The target is an ATP-binding protein from Mycobacterium, or possibly one domain of it: MTAVSHSHTPTTSLRRVGLADPLTAAGLRHDLGYWLQRVVTPPISATRYADILCSVNEALANCAEHAYDKQPVPGAITLQATYDADRHTVRVCVADHGAWRPPVSDGDDLRGRGLALMQALADRCTVERHPEGTMICLDYDTSPD

The starting design was a 79-residue minibinder: LEELKRFARENYSPEEAARVERLLDAIERSPLYEEIRRAYRESAEAFAIAVTAFAQKYPEQGNTANVSLLLDVYNRSPS

Predicted starting complex, target first:
Amino acid sequence: MTAVSHSHTPTTSLRRVGLADPLTAAGLRHDLGYWLQRVVTPPISATRYADILCSVNEALANCAEHAYDKQPVPGAITLQATYDADRHTVRVCVADHGAWRPPVSDGDDLRGRGLALMQALADRCTVERHPEGTMICLDYDTSPD
Amino acid sequence: LEELKRFARENYSPEEAARVERLLDAIERSPLYEEIRRAYRESAEAFAIAVTAFAQKYPEQGNTANVSLLLDVYNRSPS
């Protein structure tokens, strides 16, 4: 039973948590791809689909590399995606929770190329850095224009 | 947390379920139990943060493979 329409404007969402390692990141990206194909209406274009997965892959890799380098147990990573059918908007947020260490630039200069790719492929890219973690949110217009 | 143990027993191999139960039992005996229990009820994000903190503090009990398995169980379990 779907209880999605208890409000006036239903928003479909996906939430996944895991350790910030490369295998988890690949699985999260796979889950996102499957979710996009099932929820976006009308069906997402192949080009927009590729843009989302490519840019989100960079965000996931950034978080996994950031948390993975410093600890025997990687920190937590969260992927959250929402689809707002009324606004034709997909929003994907990837957060690391660097609870094991302060989230400071660890090879961050090399990851600047990933940020440029995210900014090029997403309609909006916001990065929020805190001592307790980094959140990258990517917005995409999926309008059938 | 008993919901996660049950879900693992029903949907994962006996070996995987035993690993999850052992990790959850270690959490329940630890000083972090109430914090992790509260985080579990609060959100997926809070739970992941708290379990990861447990693993950092008690690495013999919370190795990477077991924590990853617990979080996979969590992701697939009904809320």
């Amino acid at each position: 039973m779907t209880a999605v329409s208890h409000s006036h404007t239903p928003t479909t969402s996906l939430r996944r948590v895991g350790l910030a390692d490369p295998l988890t990141a690949a699985g999260l990206r796979h889950d996102l791809g499957y979710w996009l194909q099932r929820v976006v209406t009308p069906p997402i274009s192949a080009t927009r689909y590729a843009d989302i997965l490519c840019s989100v892959n960079e965000a996931l890799a950034n978080c996994a590399e950031h948390a993975y380098d410093k600890q025997p147990v990687p920190g937590a990573i969260t992927l959250q995606a929402t689809y707002d059918a009324d606004r034709h908007t997909v929003r994907v947020c990837v957060a690391d929770h660097g609870a094991w260490r302060p989230p400071v630039s660890d090879g961050d200069d090399l990851r600047g190329r990933g940020l440029a790719l995210m900014q090029a492929l997403a309609d909006r890219c916001t990065v929020e850095r805190h001592p307790e973690g980094t959140m990258i949110c990517l917005d995409y217009d999926t309008s059938p224009d | 947390l008993e919901e996660l143990k049950r879900f693992a027993r029903e949907n994962y191999s006996p070996e995987e379920a035993a690993r999850v139960e052992r990790l959850l039992d270690a959490i329940e005996r630890s000083p972090l139990y109430e914090e992790i229990r509260r985080a579990y009820r609060e959100s997926a994000e809070a739970f992941a943060i708290a379990v990861t903190a447990f693993a950092q503090k008690y690495p013999e009990q919370g190795n990477t493979a077991n924590v990853s398995l617990l979080l996979d169980v969590y992701n697939r379990s009904p809320s």

The site centered on a target strand running from Arg15 to Leu19, with loop residues Gln71 to Val73 and His97 nearby. The binder faced it mainly with its fourth and fifth helices: Ala48 and Tyr74 rested on the target's Val17, Val67 and Leu71 on its Leu19, and Glu45 hydrogen-bonded to its His97. All structures and binding effects here were predicted from modelled interfaces, not measured.

The first mutant, A44L/N75D, was predicted to bind less well than the starting design, which was kept. Binder Ala44, in a loop, had touched the target's Arg15, while Asn75 had hydrogen-bonded to the backbone of its Val17. The mutant could not be placed reliably on the target, so the effects of the bulkier leucine and the added charge could not be separated.

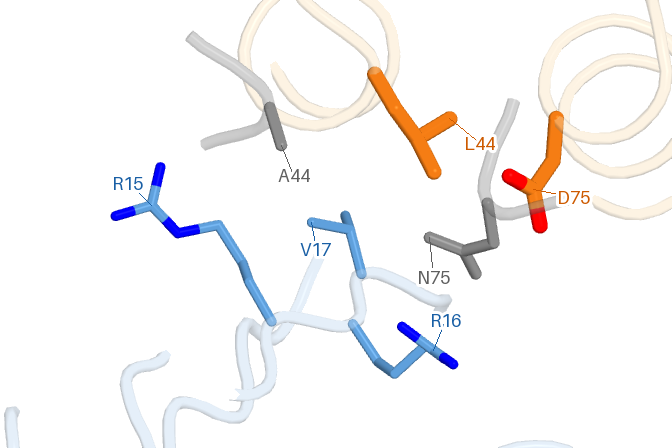
N75D and A44L beside the target's Arg15, Arg16 and Val17, with old side chains gray, new ones orange and target residues blue. Throughout, dashed lines are the polar contacts of just the one model drawn; the description keeps to bonds found in a majority of the models.

For I49V/A55W, the call was improved predicted binding, and this became the best design so far. Both positions lay on the fourth helix. The smaller Val49 still met the target's His97. Ala55 had reached only the target's Val73, whereas tryptophan spread across Leu19, Val73 and Pro74. Covering that nonpolar patch plausibly drove the gain, though neither mutation was tried alone.

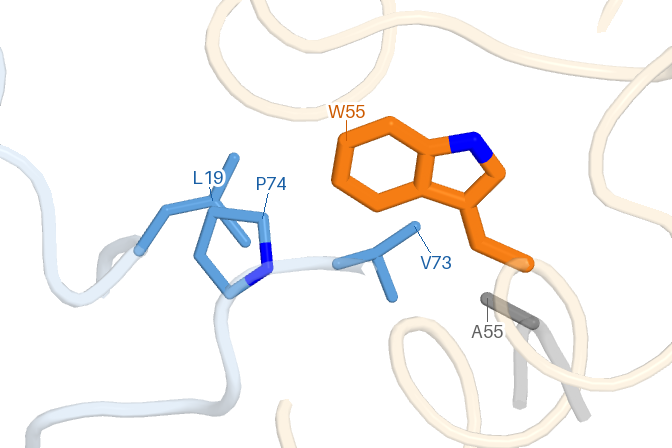
A55W with the target's Leu19, Val73 and Pro74.

E45D/L71F pushed predicted binding upward, and both mutations were carried forward. The shorter Asp45 kept the hydrogen bond to the target's His97 and added one to its Thr78. Binder Phe71 covered the same Val17, Gly18 and Leu19 as leucine had, a stretch of target strand where glycine leaves room for a flat ring.

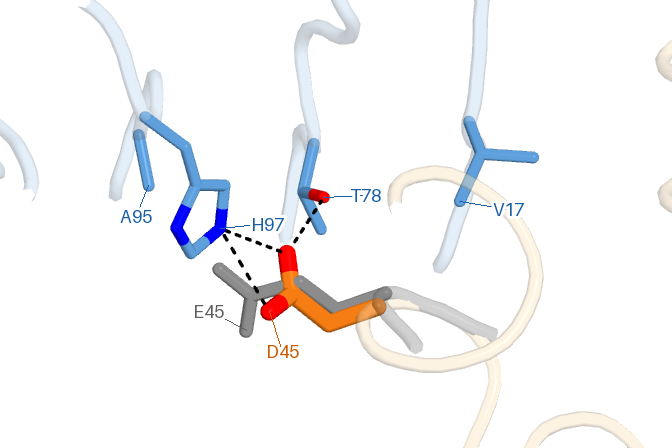
E45D with the target's Val17, Thr78, Ala95 and His97.

Swapped into the best design so far, A48G/Y74T badly impaired predicted binding and was dropped. Binder Ala48 and Tyr74 had both leaned on the target's Val17, and the mutant had no dependable docked structure. Both replacements take away nonpolar surface and suit a helix less well, which may explain the loss.

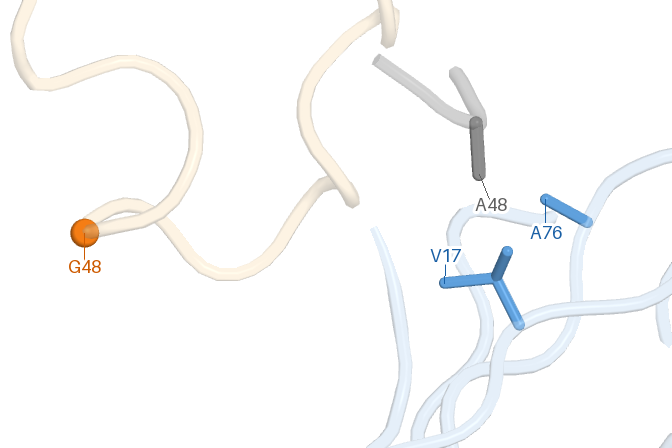
A48G, laid onto the earlier design's pose, with the target's Val17 and Ala76.

With S68G/N75D, the predicted result was a large loss relative to the best design so far. Binder Ser68 had only grazed the target's Leu19, Asp21 and Thr24, and glycine grazed just Leu19. Asp75 kept asparagine's contact with the target's Arg16 and its bond to the Val17 backbone. Elsewhere, binder Ala44 left the target's Arg15 and Asp45 lost its hydrogen bond to His97. These modest shifts did not fully explain the drop.

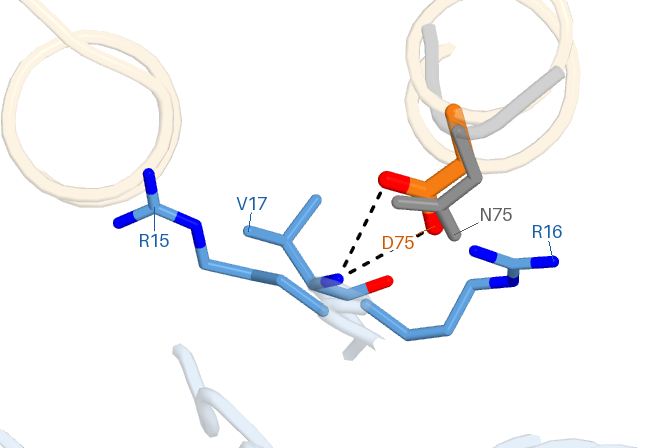
N75D with the target's Arg15, Arg16 and Val17.

The call on A17R/T52V/F71L was roughly unchanged predicted binding, so it was not adopted. Binder position 17 stayed clear of the target. Val52, similar in shape to threonine, sat on the same target Gly75 and Ala76, and Leu71 kept phenylalanine's partners. Binder Gln56 gained a hydrogen bond to the target's Gln71 as Asp45 lost its bond to His97. The ring at binder position 71 seemed dispensable here.

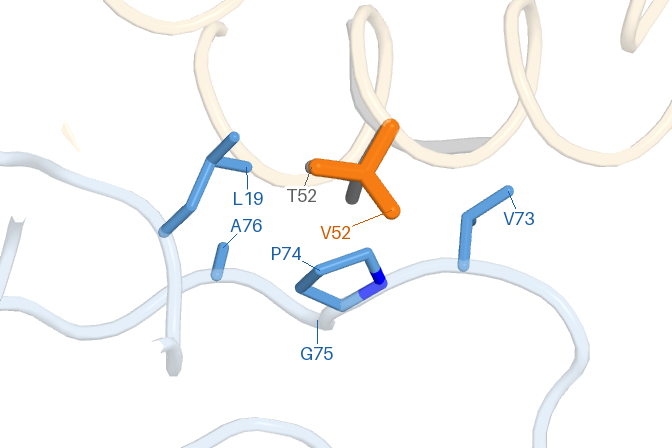
T52V with the target's Leu19, Val73, Pro74, Gly75 and Ala76.

A48M/S68V/Y74L sent predicted binding sharply downward and was discarded. It altered two of the binder's contacts with the target's Val17, lengthening Ala48 and removing the Tyr74 ring, and put a branched side chain at the lightly engaged position 68. No credible binding mode emerged, so crowding at position 48 was only one possible cause.

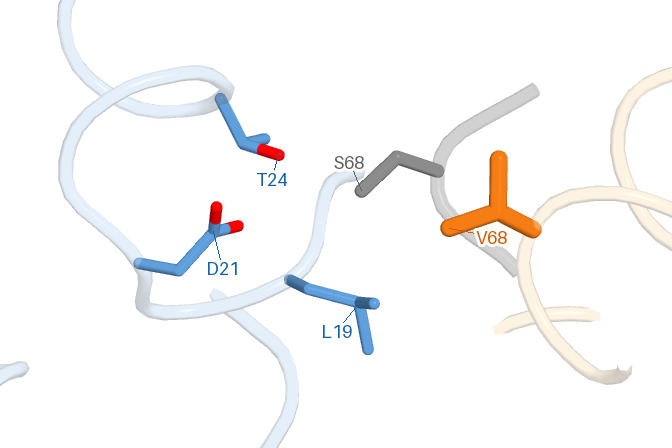
S68V with the target's Leu19, Asp21 and Thr24.

Introduced into the best design so far, D45E/A48E was predicted to weaken binding severely, and left the binder's placement uncertain. Asp45 had bonded to the target's Thr78 and His97, but glutamate had been accommodated there in the starting design. That made Glu48 the likelier culprit: it would put a long, charged side chain where a methyl group had met the target's nonpolar Val17.

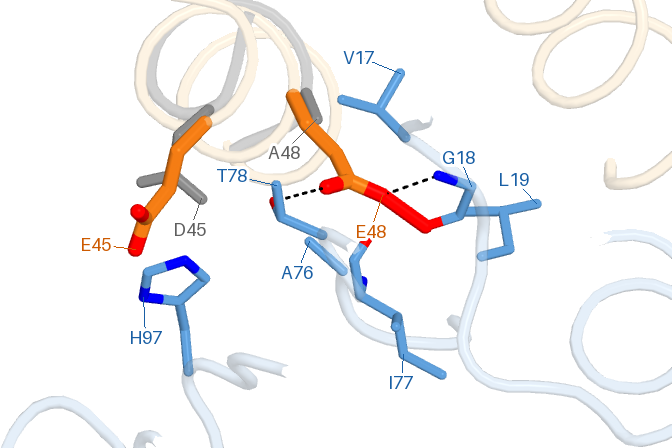
A48E and D45E with target residues including Val17, Ala76, Thr78 and His97.

For the D45V/T52F mutant, the predicted result was a steep loss, with no trustworthy complex to inspect. Valine could not make the side-chain hydrogen bonds of binder Asp45. Thr52 had lain against the target's Gly75 and Ala76, where a phenyl ring may have been too large to fit.

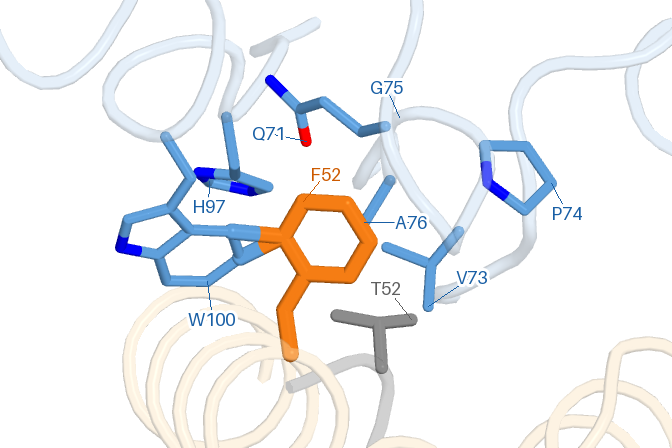
T52F with target residues including Val73, Pro74, Gly75, Ala76 and His97.

P14G/A44W/S68R drew a call of improved predicted binding and became the best design so far. Binder position 14 made no lasting contact before or after. Ala44 had met only the target's Arg15, but tryptophan also reached Arg16, Val17, Thr78 and Gln80, spanning two strands. Arg68 reached farther than serine, forming a salt bridge with the target's Asp21 and lying against its Leu23. Binder Asp45 lost both hydrogen bonds and its contact with His97, a cost that the new contacts together apparently outweighed.

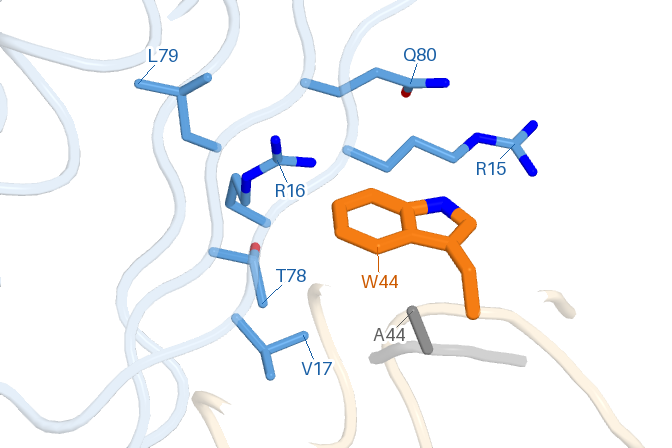
A44W with the target's Arg15, Arg16, Val17, Thr78, Leu79 and Gln80.

V67A/R68E drove predicted binding far down and was not kept. Binder Glu68 rested on the target's Leu19 and brought a negative charge close to its Asp21, trading a salt bridge for probable repulsion. Ala67 still touched Leu19, though with a smaller side chain, and binder Trp55 slipped off the target's Pro74.

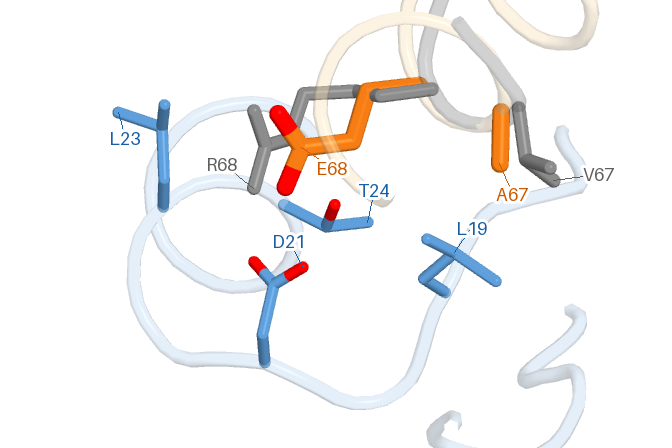
R68E and V67A with the target's Leu19, Asp21, Leu23 and Thr24.

Placed in the best design so far, D45V/A48M greatly impaired predicted binding. Binder Asp45 had sat against the target's Thr78, whereas valine only brushed Thr78 and His97. Met48 extended beyond the target's Val17 to Ala76 and His97. Touching more residues did not ensure a better fit, perhaps because methionine needed more room than this spot offered.

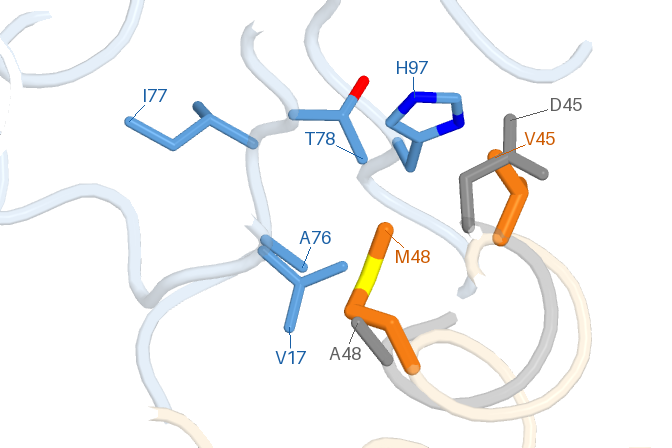
A48M and D45V with the target's Val17, Ala76, Ile77, Thr78 and His97.

Binding of the A48M/R68P mutant was predicted to fall well below that of the best design so far, and its position on the target was unresolved. Besides enlarging the residue facing the target's Val17, it removed the charge that had paired with Asp21. Proline also lacks a backbone NH and could have kinked the binder's fifth helix.

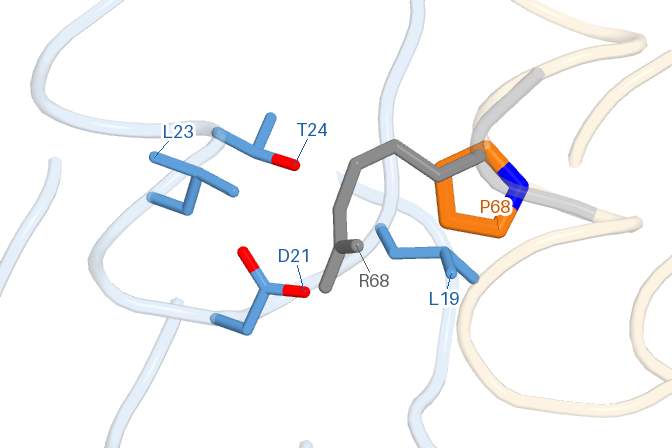
R68P, laid onto the earlier design's pose, with the target's Leu19, Asp21, Leu23 and Thr24.

The call on T64L/R68Y/Y74F was much weaker predicted binding, with no convincing docked arrangement. Binder Thr64 had only skimmed the target's Leu19 and Asp21, and Phe74 removed just a hydroxyl from the ring that had met its Val17. Tyr68 could not supply arginine's positive charge, a plausible cause that these combined mutations did not isolate.

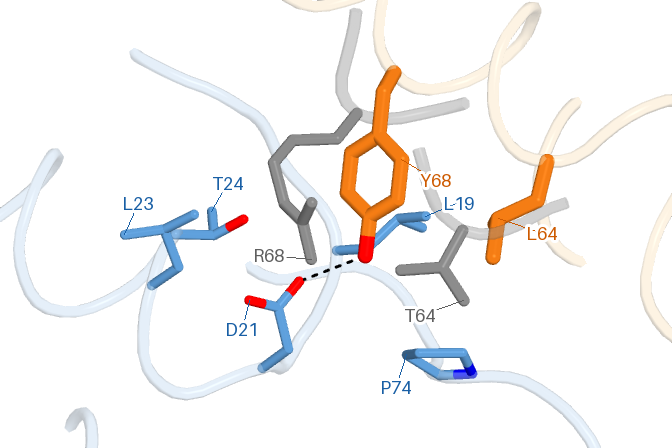
R68Y and T64L with the target's Leu19, Asp21, Leu23, Thr24 and Pro74.

V49S/F71V lowered predicted binding steeply and was set aside. Binder Val49 had touched the target's His97, and Phe71 had covered its Val17 to Leu19. The model could not settle on a complex, but a small polar serine and a short valine would probably leave both surfaces less well covered.

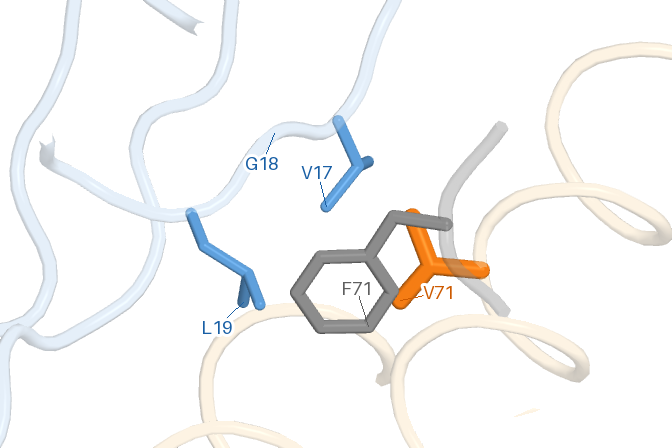
F71V with the target's Val17, Gly18 and Leu19.

Added to the best design so far, V67A/R68Q cut predicted binding heavily. Binder Gln68 touched the target's Leu19 and hydrogen-bonded to its Asp21, while Ala67 stayed on Leu19. Binder Asp45 left the target's Thr78, and Trp55 left its Pro74. A neutral hydrogen bond may be a poor substitute for the salt bridge, but V67A accompanied both the glutamine and the glutamate and could have contributed to both losses.

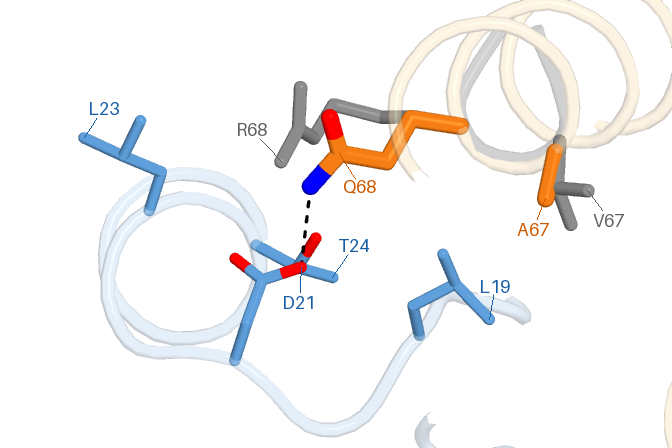
R68Q and V67A with the target's Leu19, Asp21, Leu23 and Thr24.

The best design overall combined P14G, A44W, E45D, I49V, A55W, S68R and L71F. It had a confidently modelled interface and was predicted to bind far better than the starting design: LEELKRFARENYSGEEAARVERLLDAIERSPLYEEIRRAYRESWDAFAVAVTAFWQKYPEQGNTANVRLLFDVYNRSPS

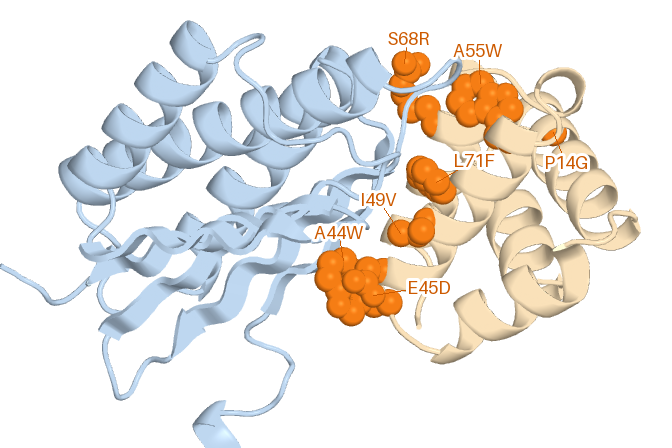
The final complex, with the target pale blue, the binder pale orange and side chains that differ from the start as orange spheres.

The predictions favored broad, largely nonpolar coverage of the target's strand from Arg15 to Leu19. Binder Trp44 lay at one end and Trp55 at the other, reaching onto the target's Val73 and Pro74. Between them, Val67, Phe or Leu at 71, and Tyr74 covered the strand, while Asn75 bonded to its backbone. Small residues suited the close approaches: Ala48 against the target's Val17, and Thr or Val at 52 against its Gly75 and Ala76. Around the edge, the predictions favored a long, positive Arg68 beside the target's Asp21, Val49 on His97 and Asp45 by Thr78.

Since mutations always came in groups, the warnings apply to combinations. Predicted binding suffered in mutants that replaced binder Ala48, removed the charge of Arg68, shrank Val67, changed Tyr74 or carried Val45, Ser49, Phe52, Val71 or Asp75. Overall, the models favored large rings where there was room, small side chains where the binder sat close, and an opposite charge for the target's Asp21.